The target is an NAD-dependent DNA ligase adenylation domain-containing protein from Gammaproteobacteria, possibly just one domain of it: MPNDAGSPVELIRRRRAQMLIHSYLYYWMGVTIVSDHQWQDWANELRDLQQQHPAPVGFYDEEFKDWTGDTGMHLPRDPWVMSKAQYIQRLFEMRN

The starting binder is an antibody Fv: VH: QITLKESGPTLVKPTQTLTLTCTFSGFSLSTDDGRFSWIRQPPGKALEWLASINVTDVKRYNPSLKSRLTVTKDTSKNQVVLTMTNMDPVDTATYYCARKHQTKIDYWGQGTLVTVSS VL: DIQMTQSPSSLSTSVGDRVTITCRASQDVADILAWYQQKPGKAPKLLIYDATYLQSGVASRFSGSGSGTDFTFTISSLQPEDVATYFCQQLSYVNKTFGQGTKLEIK

Predicted structure:
């Protein structure tokens, strides 16, 4: 995913994943790994990218169609999101 | 505009249960996406985070005090309530409620001193 | 459980001096760290969030730096109204632990 983030579609998919994972961590696990500054930068970039490239990208298109960058509280909590958030939390907590 | 005010007893006897209420003004708990926390400070000592509750009703507790704490939310009264069981003189402290939005606590109540004494 | 250790525990210095307070976390807290000012009888006031960002309405003489486990809070030129106790807090983990505080006085 990071290695092929050159295209707008790839960047949109990456930013959506980041919003999903870190919103789940914040709202449902009580854990914060990225700063408010970093989360907001990603959220704003996603908003701008989607305005420039409005076509579907095949990754949570419905959930992000009205994305303003204000909050991730409404984002889904499906098995993929939950699994990725829990994995990211475990990686973070294993660091010294 | 936004204010938080703690209310409850100022004197509690050992073993009793403390109930504190935080009343919010200037916004609605039903629509705010922040996290509401209880924090205490014994006289002359460090602040200690106790508990939080957010808009999705997810509750988190200080692990060392978890068995004694309950936090709940009443959106109709715009209130968050903390209950702490089996009070001891060591629990004498100023108790604050606070609002956390994302990574920062941007509003604090004025605090209420609770003394635990026979 | 994550411990936040502040240094020094107290400091006495002169108006106009540069003040430096450090905060060390027992584990990596990324940059999810805040600095607060607390005056006697008052609730804490947020000064710095996410380690380096100045809260709206806070004087520019206050700053923060660091990430991970080692953080520094600085007052570039101490003013009389800065007499207070200063606290760090990590907000990364579930238990949002505070440092023990640094009491700042003016000689």
């Amino acid at each position: 995913m990071p290695n092929d983030a050159g295209s707008p579609v790839e960047l949109i998919r990456r930013r959506r994943a980041q919003m999903l994972i870190h919103s789940y961590l914040y709202y449902w696990m009580g854990v914060t790994i990225v700063s408010d500054h970093q989360w907001q930068d990603w959220a704003n970039e996603l908003r701008d990218l989607q305005q420039q490239h409005p076509a579907p990208v095949g990754f949570y298109d419905e959930e992000f169609k009205d994305w303003t960058g204000d909050t991730g509280m409404h984002l889904p909590r499906d098995p993929w999101v939950m699994s990725k958030a829990q994995y990211i939390q475990r990686l973070f907590e294993m660091r010294n | 505009q936004i204010t938080l005010k703690e209310s409850g007893p100022t004197l509690v006897k050992p073993t009793q249960t403390l109930t504190l209420t935080c009343t919010f003004s200037g916004f609605s708990l039903s629509t705010d996406d922040g996290r509401f926390s209880w924090i205490r400070q014994p006289p002359g000592k460090a602040l200690e985070w106790l508990a939080s509750i957010n808009v999705t009703d997810v509750k988190r507790y200080n692990p060392s005090l978890k068995s004694r704490l309950t936090v709940t939310k009443d959106t109709s009264k715009n209130q968050v309530v903390l209950t702490m069981t089996n009070m001891d003189p060591v629990d004498t402290a100023t108790y604050y409620c606070a609002r956390k939005h994302q990574t920062k606590i941007d509003y604090w109540g004025q605090g209420t001193l609770v003394t635990v004494s026979s | 459980d994550i411990q936040m250790t502040q240094s020094p525990s107290s400091l006495s210095t002169s108006v106009g001096d540069r003040v430096t307070i450090t905060c060390r976390a027992s584990q990596d807290v990324a940059d999810i760290l805040a600095w607060y000012q607390q005056k006697p009888g008052k609730a804490p006031k947020l000064l710095i969030y996410d380690a380096t960002y100045l809260q709206s309405g806070v004087a520019s003489r206050f700053s923060g730096s660091g990430s991970g486990t080692d953080f520094t809070f600085t007052i570039s030129s101490l003013q009389p109204e800065d007499v207070a106790t200063y606290f760090c807090q990590q907000l990364s983990y579930v238990n949002k632990t505070f440092g023990q505080g640094t009491k700042l006085e003016i000689k």

The site centres on the target's Tyr26 to Gln40, where a loop joins an aromatic helical stretch to another bearing Asp36 and His37. Target residues around Met73 and Phe92 complete it. Numbering is sequential along each chain, and residues without a heavy-chain or light-chain label belong to the target.

All structures and binding effects here are computed predictions, not laboratory measurements. Each candidate is built on the baseline, the best design so far, and compared with it.

Heavy-chain Asp33, in CDR-H1, rests against Met73. If the baseline acquires D33I, which way does binding move?

Result: Downward, the prediction says. The isoleucine cannot be placed with confidence, so contacts offer no explanation.

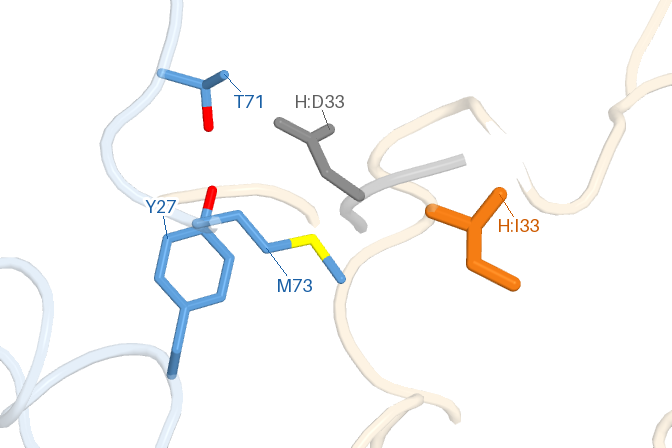
Heavy-chain D33I near Tyr27, Thr71 and Met73, with the old side chain gray, the new one orange and target residues blue. Throughout, dashed lines are the polar contacts of just the one model drawn; some don't hold up in repeat predictions, and the text doesn't count them.

Heavy-chain Val55 in CDR-H2 touches Met73, while light-chain Asp31 in CDR-L1 grazes Ser35. Does heavy-chain V55L + light-chain D31L hold the target more firmly?

Result: No, about as firmly in the model. Heavy-chain Leu55 still meets Met73, and light-chain Leu31 finds no lasting partner. Neither seems to add much, and the baseline stays.

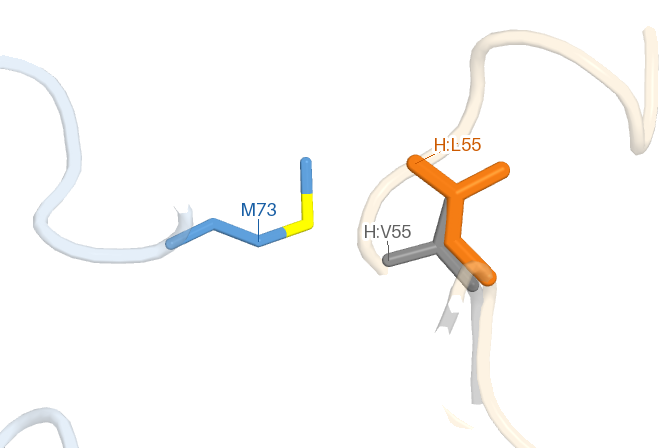
Heavy-chain V55L beside Met73.

In CDR-H3, heavy-chain Gln102 lies against Asp36 and hydrogen-bonds to Tyr26 through its own backbone. How does binding shift, if at all, with Q102R?

Result: Predicted binding shifts upward, and this candidate becomes the baseline. Arginine keeps those contacts, forms a salt bridge with Asp36, leans on Trp39, and hydrogen-bonds to Gln40 and the Asp70 backbone. Its reach and positive, donor-rich tip probably suit this acidic patch.

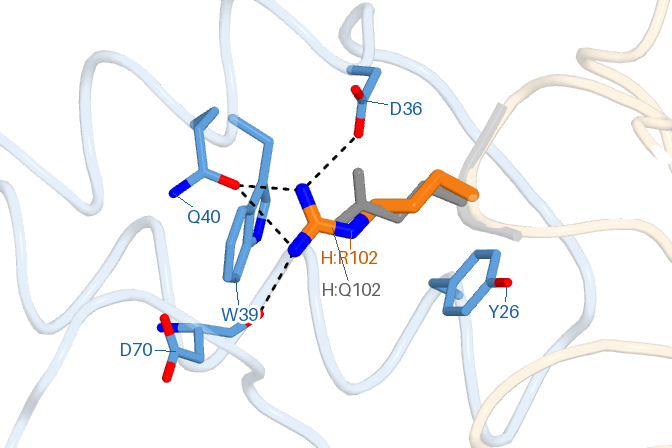
Heavy-chain Q102R among Tyr26, Asp36, Trp39, Gln40 and Asp70.

Heavy-chain Asn54 in CDR-H2 hydrogen-bonds to the Tyr27 backbone, and heavy-chain Thr103 in CDR-H3 touches Asp36. Does N54V + T103H improve binding, or is it a liability?

Result: It's a predicted liability. Histidine reaches Asp36 and Gln40, but valine only brushes Tyr27, and heavy-chain Arg102 loses its bonds to Tyr26 and Gln40. The lost hydrogen bonds may outweigh gains such as a salt bridge from heavy-chain Lys100 to Asp36, though neither replacement can be blamed alone.

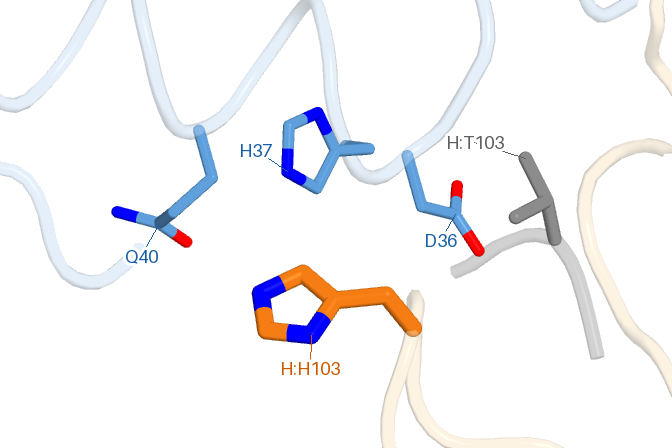
Heavy-chain T103H with Asp36, His37 and Gln40, the old binder overlaid on the new pose.

Heavy-chain Arg60, in CDR-H2, touches Met29 and hydrogen-bonds to the backbones of Trp28 and Met29. Is R60F expected to increase affinity?

Result: Yes, a large increase is expected, and R60F joins the baseline. The ring lies against Trp28, Met29 and Gly30, while heavy-chain Arg35 settles onto Tyr26 and light-chain Val94 onto Gly30. Covering this nonpolar surface is apparently worth more than the hydrogen bonds given up.

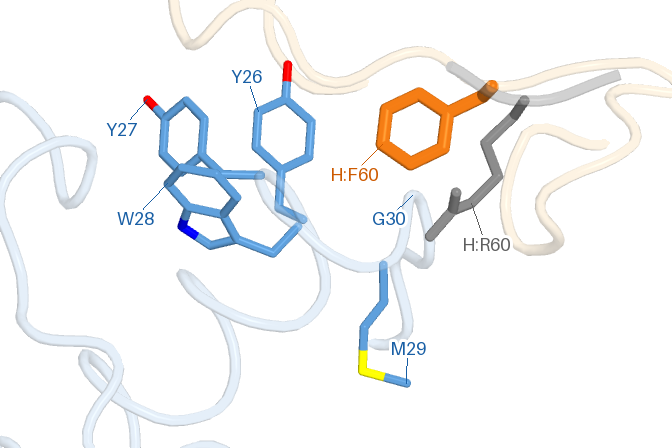
Heavy-chain R60F beside the target stretch from Tyr26 to Gly30.

Light-chain Ser92, in CDR-L3, bonds to the Thr32 backbone through both its own backbone and its hydroxyl. Where would S92K take binding?

Result: Sharply downward in the model. Lysine keeps the backbone pairing and reaches the target's Phe92, but gives up the hydroxyl bond and brings positive charge near Arg95. Both could contribute.

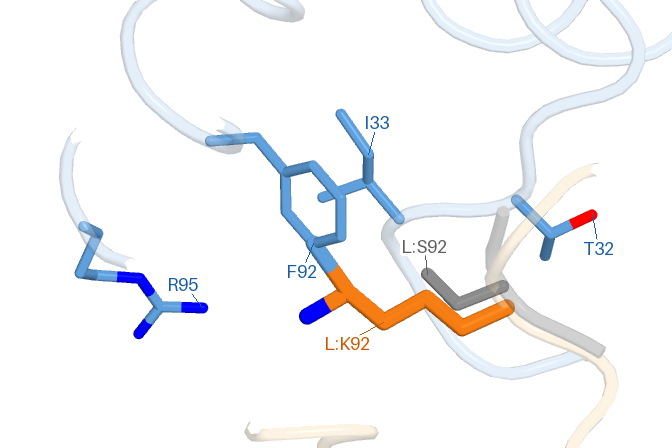
Light-chain S92K with the target's Thr32, Ile33, Phe92 and Arg95.

Light-chain Asp28, in CDR-L1, touches Phe92, forms a salt bridge with Arg95 and bonds to Asn96 through its backbone. Does D28Q leave the target more firmly bound?

Result: No, the predicted hold is about the same, so the baseline stands. Glutamine loses the salt bridge, keeps the other contacts and nestles against Asn96. The bridge may be worth little, or the new packing may offset its loss.

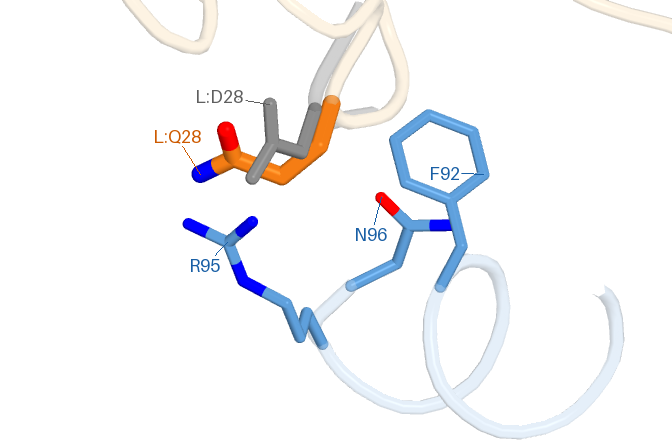
Light-chain D28Q near Phe92, Arg95 and Asn96.

Heavy-chain Arg102 pairs with Asp36 and extends to Trp39, Gln40 and Asp70. What shift in binding, if any, comes with R102N?

Result: A downward shift is predicted. Asparagine hydrogen-bonds to Asp36 and preserves the backbone bond to Tyr26, but the salt bridge and the other three partners are gone. Length and charge both seem useful here.

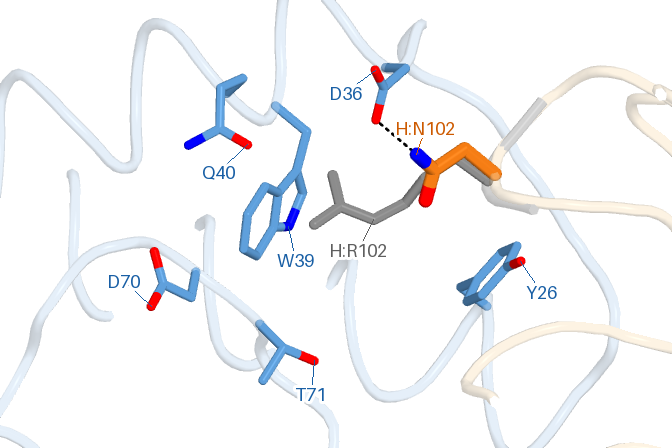
Heavy-chain R102N amid Tyr26, Asp36, Trp39, Gln40 and Asp70.

Heavy-chain Phe60 covers Trp28 through Gly30, and light-chain Tyr49, in the framework, touches His37. Is heavy-chain F60H + light-chain Y49L an improvement or a liability?

Result: A large liability for modelled binding. Leucine still meets His37. Histidine touches Gly30 and bonds to the Met29 backbone but no longer packs against Trp28 or Met29, and heavy-chain Arg35 and Arg102 lose their bonds to Tyr26. The more polar ring is a plausible cause, although the paired replacements leave that open.

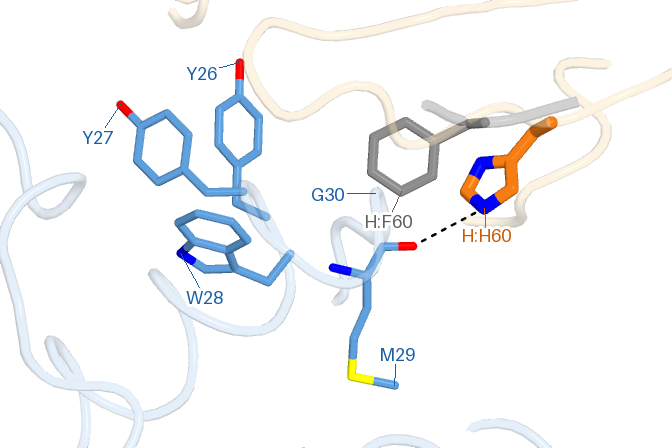
Heavy-chain F60H alongside Tyr26 through Gly30.

Light-chain Tyr53, in CDR-L2, sits against His37. Should Y53K be expected to raise affinity?

Result: No, a large decrease is expected. Lysine makes no consistent contact and the binder shifts position. Heavy-chain Arg35 gains a salt bridge with Asp36, but heavy-chain Asn54 loses its Tyr27 bond and heavy-chain Val58 leaves Trp28. The tyrosine may help hold the whole pose in place.

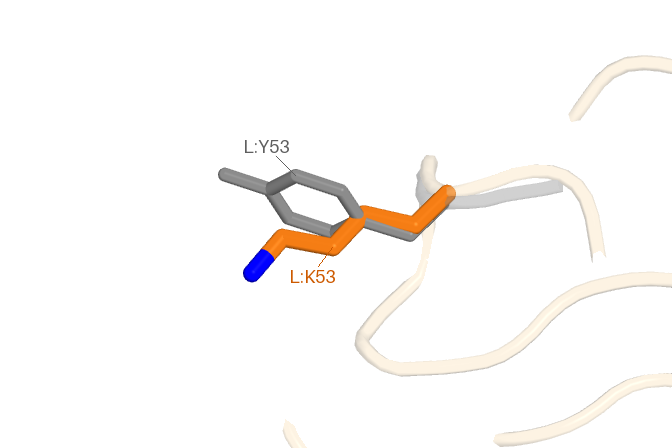
Light-chain Y53K, with the old binder overlaid on the new pose and no target residue near enough to draw.

Light-chain Gln27 in CDR-L1 touches Asn96, while light-chain Asp50 in CDR-L2 meets Ser35 and bonds to the Asp36 backbone. In which direction would Q27L + D50T move binding?

Result: Downward, as modelled. Both new residues keep the packing, but threonine misses the Asp36 hydrogen bond. That loss is the likeliest reason, though D50T is not tested alone.

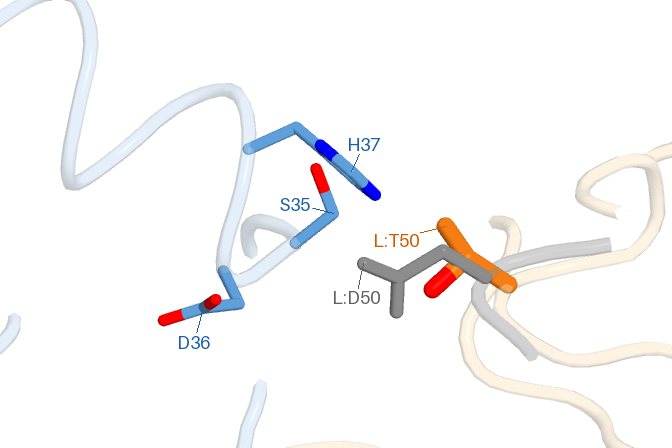
Light-chain D50T next to Ser35, Asp36 and His37.

Heavy-chain Arg35, in CDR-H1, leans on Tyr26 and bonds to that residue's backbone. Does R35K grip the target more firmly than the baseline does?

Result: No, the computed grip is about equal, and arginine stays. Lysine makes both contacts, suggesting that either long, positive donor will serve.

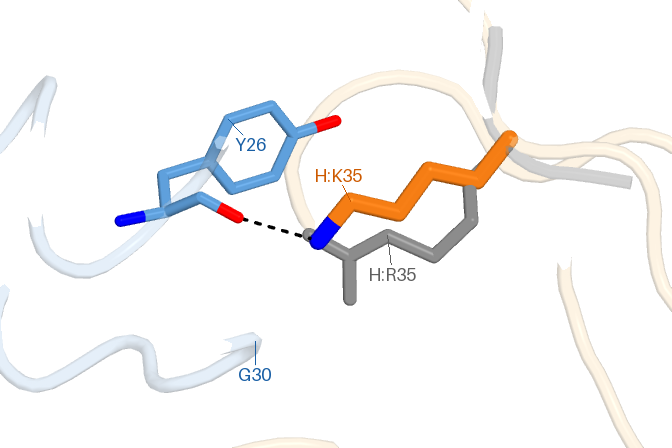
Heavy-chain R35K with Tyr26 and Gly30.

Light-chain Ser92 holds the Thr32 backbone with its main chain and hydroxyl. How, if at all, does binding shift with S92L?

Result: It shifts far downward in the prediction. Leucine retains the backbone pairing and touches the target's Ile33 and Phe92, but lacks the hydroxyl bond. Since neutral leucine suffers as lysine does, the missing bond or the added bulk is a likelier explanation than charge alone.

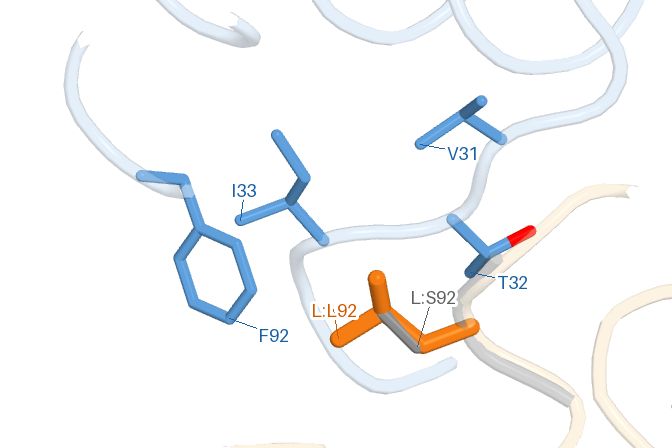
Light-chain S92L among the target's Val31, Thr32, Ile33 and Phe92.

Heavy-chain Arg102 engages the Asp36 patch, and light-chain Tyr53 rests on His37. Does heavy-chain R102H + light-chain Y53R help binding or hinder it?

Result: It hinders predicted binding. Like asparagine, histidine hydrogen-bonds to Asp36 without the salt bridge or the reach to Trp39, Gln40 and Asp70. Light-chain Arg53 still touches His37, but light-chain Tyr49 no longer does. Either replacement could be responsible.

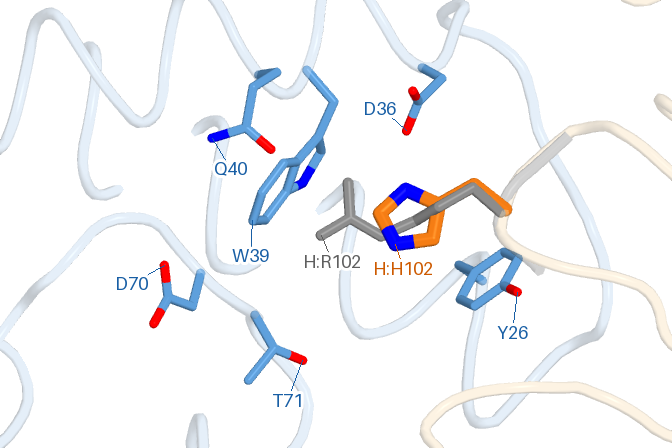
Heavy-chain R102H with Tyr26, Asp36, Trp39, Gln40 and Asp70.

Light-chain Asp28 contacts Phe92, Arg95 and Asn96. Is higher affinity expected from D28W?

Result: No, little change is expected, and aspartate stays. Tryptophan trades the salt bridge and the Asn96 bond for a ring laid against Phe92 and Arg95. Together with D28Q, this suggests a tolerant position.

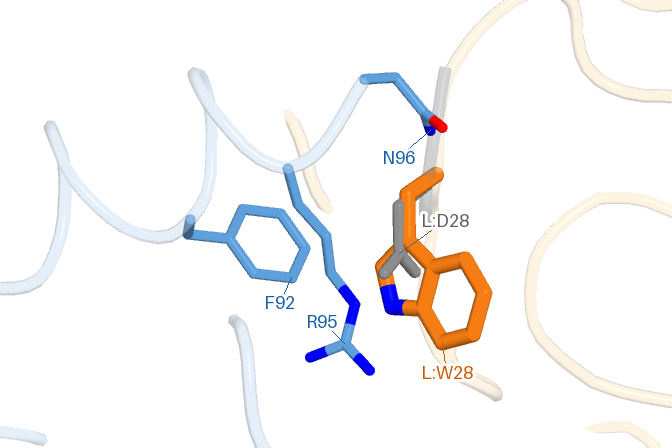
Light-chain D28W beside Phe92, Arg95 and Asn96.

Heavy-chain Phe36 in CDR-H1 has no stable contact with the target, and heavy-chain Thr56 in CDR-H2 touches Trp28. If the baseline takes on F36V + T56F, which way does binding go?

Result: Upward in the model, and both replacements are kept. Valine likewise stays out of the interface, while the new phenylalanine spans Tyr27, Trp28 and Met73. Broader hydrophobic contact is a plausible reason, but no candidate separates the two changes.

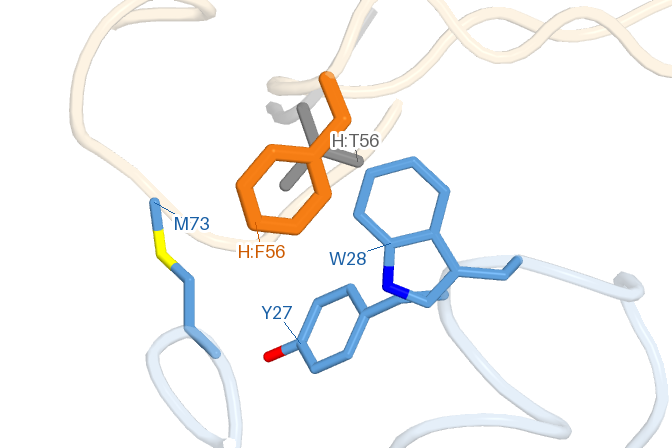
Heavy-chain T56F with Tyr27, Trp28 and Met73.

The best design overall carries heavy-chain F36V + T56F + R60F + Q102R. Its interface is modelled with confidence, and it is predicted to bind far better than the start.

Its sequence is: VH: QITLKESGPTLVKPTQTLTLTCTFSGFSLSTDDGRVSWIRQPPGKALEWLASINVFDVKFYNPSLKSRLTVTKDTSKNQVVLTMTNMDPVDTATYYCARKHRTKIDYWGQGTLVTVSS VL: DIQMTQSPSSLSTSVGDRVTITCRASQDVADILAWYQQKPGKAPKLLIYDATYLQSGVASRFSGSGSGTDFTFTISSLQPEDVATYFCQQLSYVNKTFGQGTKLEIK

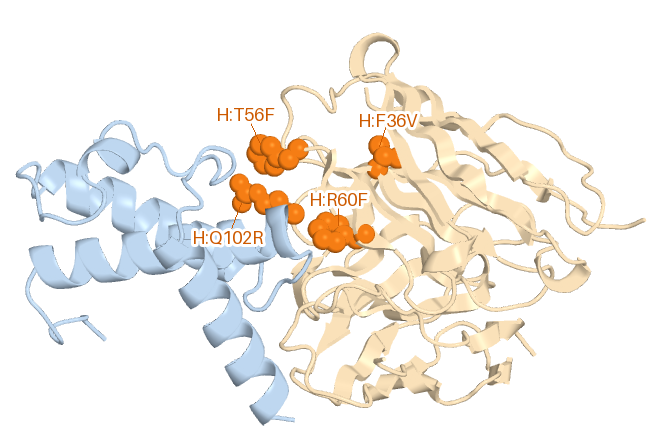
The whole final complex, with the target pale blue, the binder pale orange and side chains that differ from the start as orange spheres.

So what does this target want? Over Tyr27 to Gly30 and Met73, the predictions favor nonpolar rings: phenylalanine at heavy-chain 60, and probably at heavy-chain 56, which is tested only alongside F36V. At the Asp36 patch they favor arginine at heavy-chain 102, which pairs with the charge and reaches the surrounding residues.

They also favor keeping a small hydroxyl side chain at light-chain 92 for the Thr32 backbone, and tyrosine at light-chain 53 against His37. Heavy-chain Asn54 and light-chain Asp50 look worth preserving for their bonds to the target's backbone, though that evidence comes from paired replacements. There is more freedom at heavy-chain 35, which accepts arginine or lysine, and light-chain 28, which accepts aspartate, glutamine or tryptophan.

The predictions discourage bulk at light-chain 92, lysine at light-chain 53, isoleucine at heavy-chain 33, shorter side chains at heavy-chain 102 and, probably, polar ones at heavy-chain 60. Above all, they favor matching each side chain to the patch it faces, since extra packing alone does not reliably repay a lost hydrogen bond.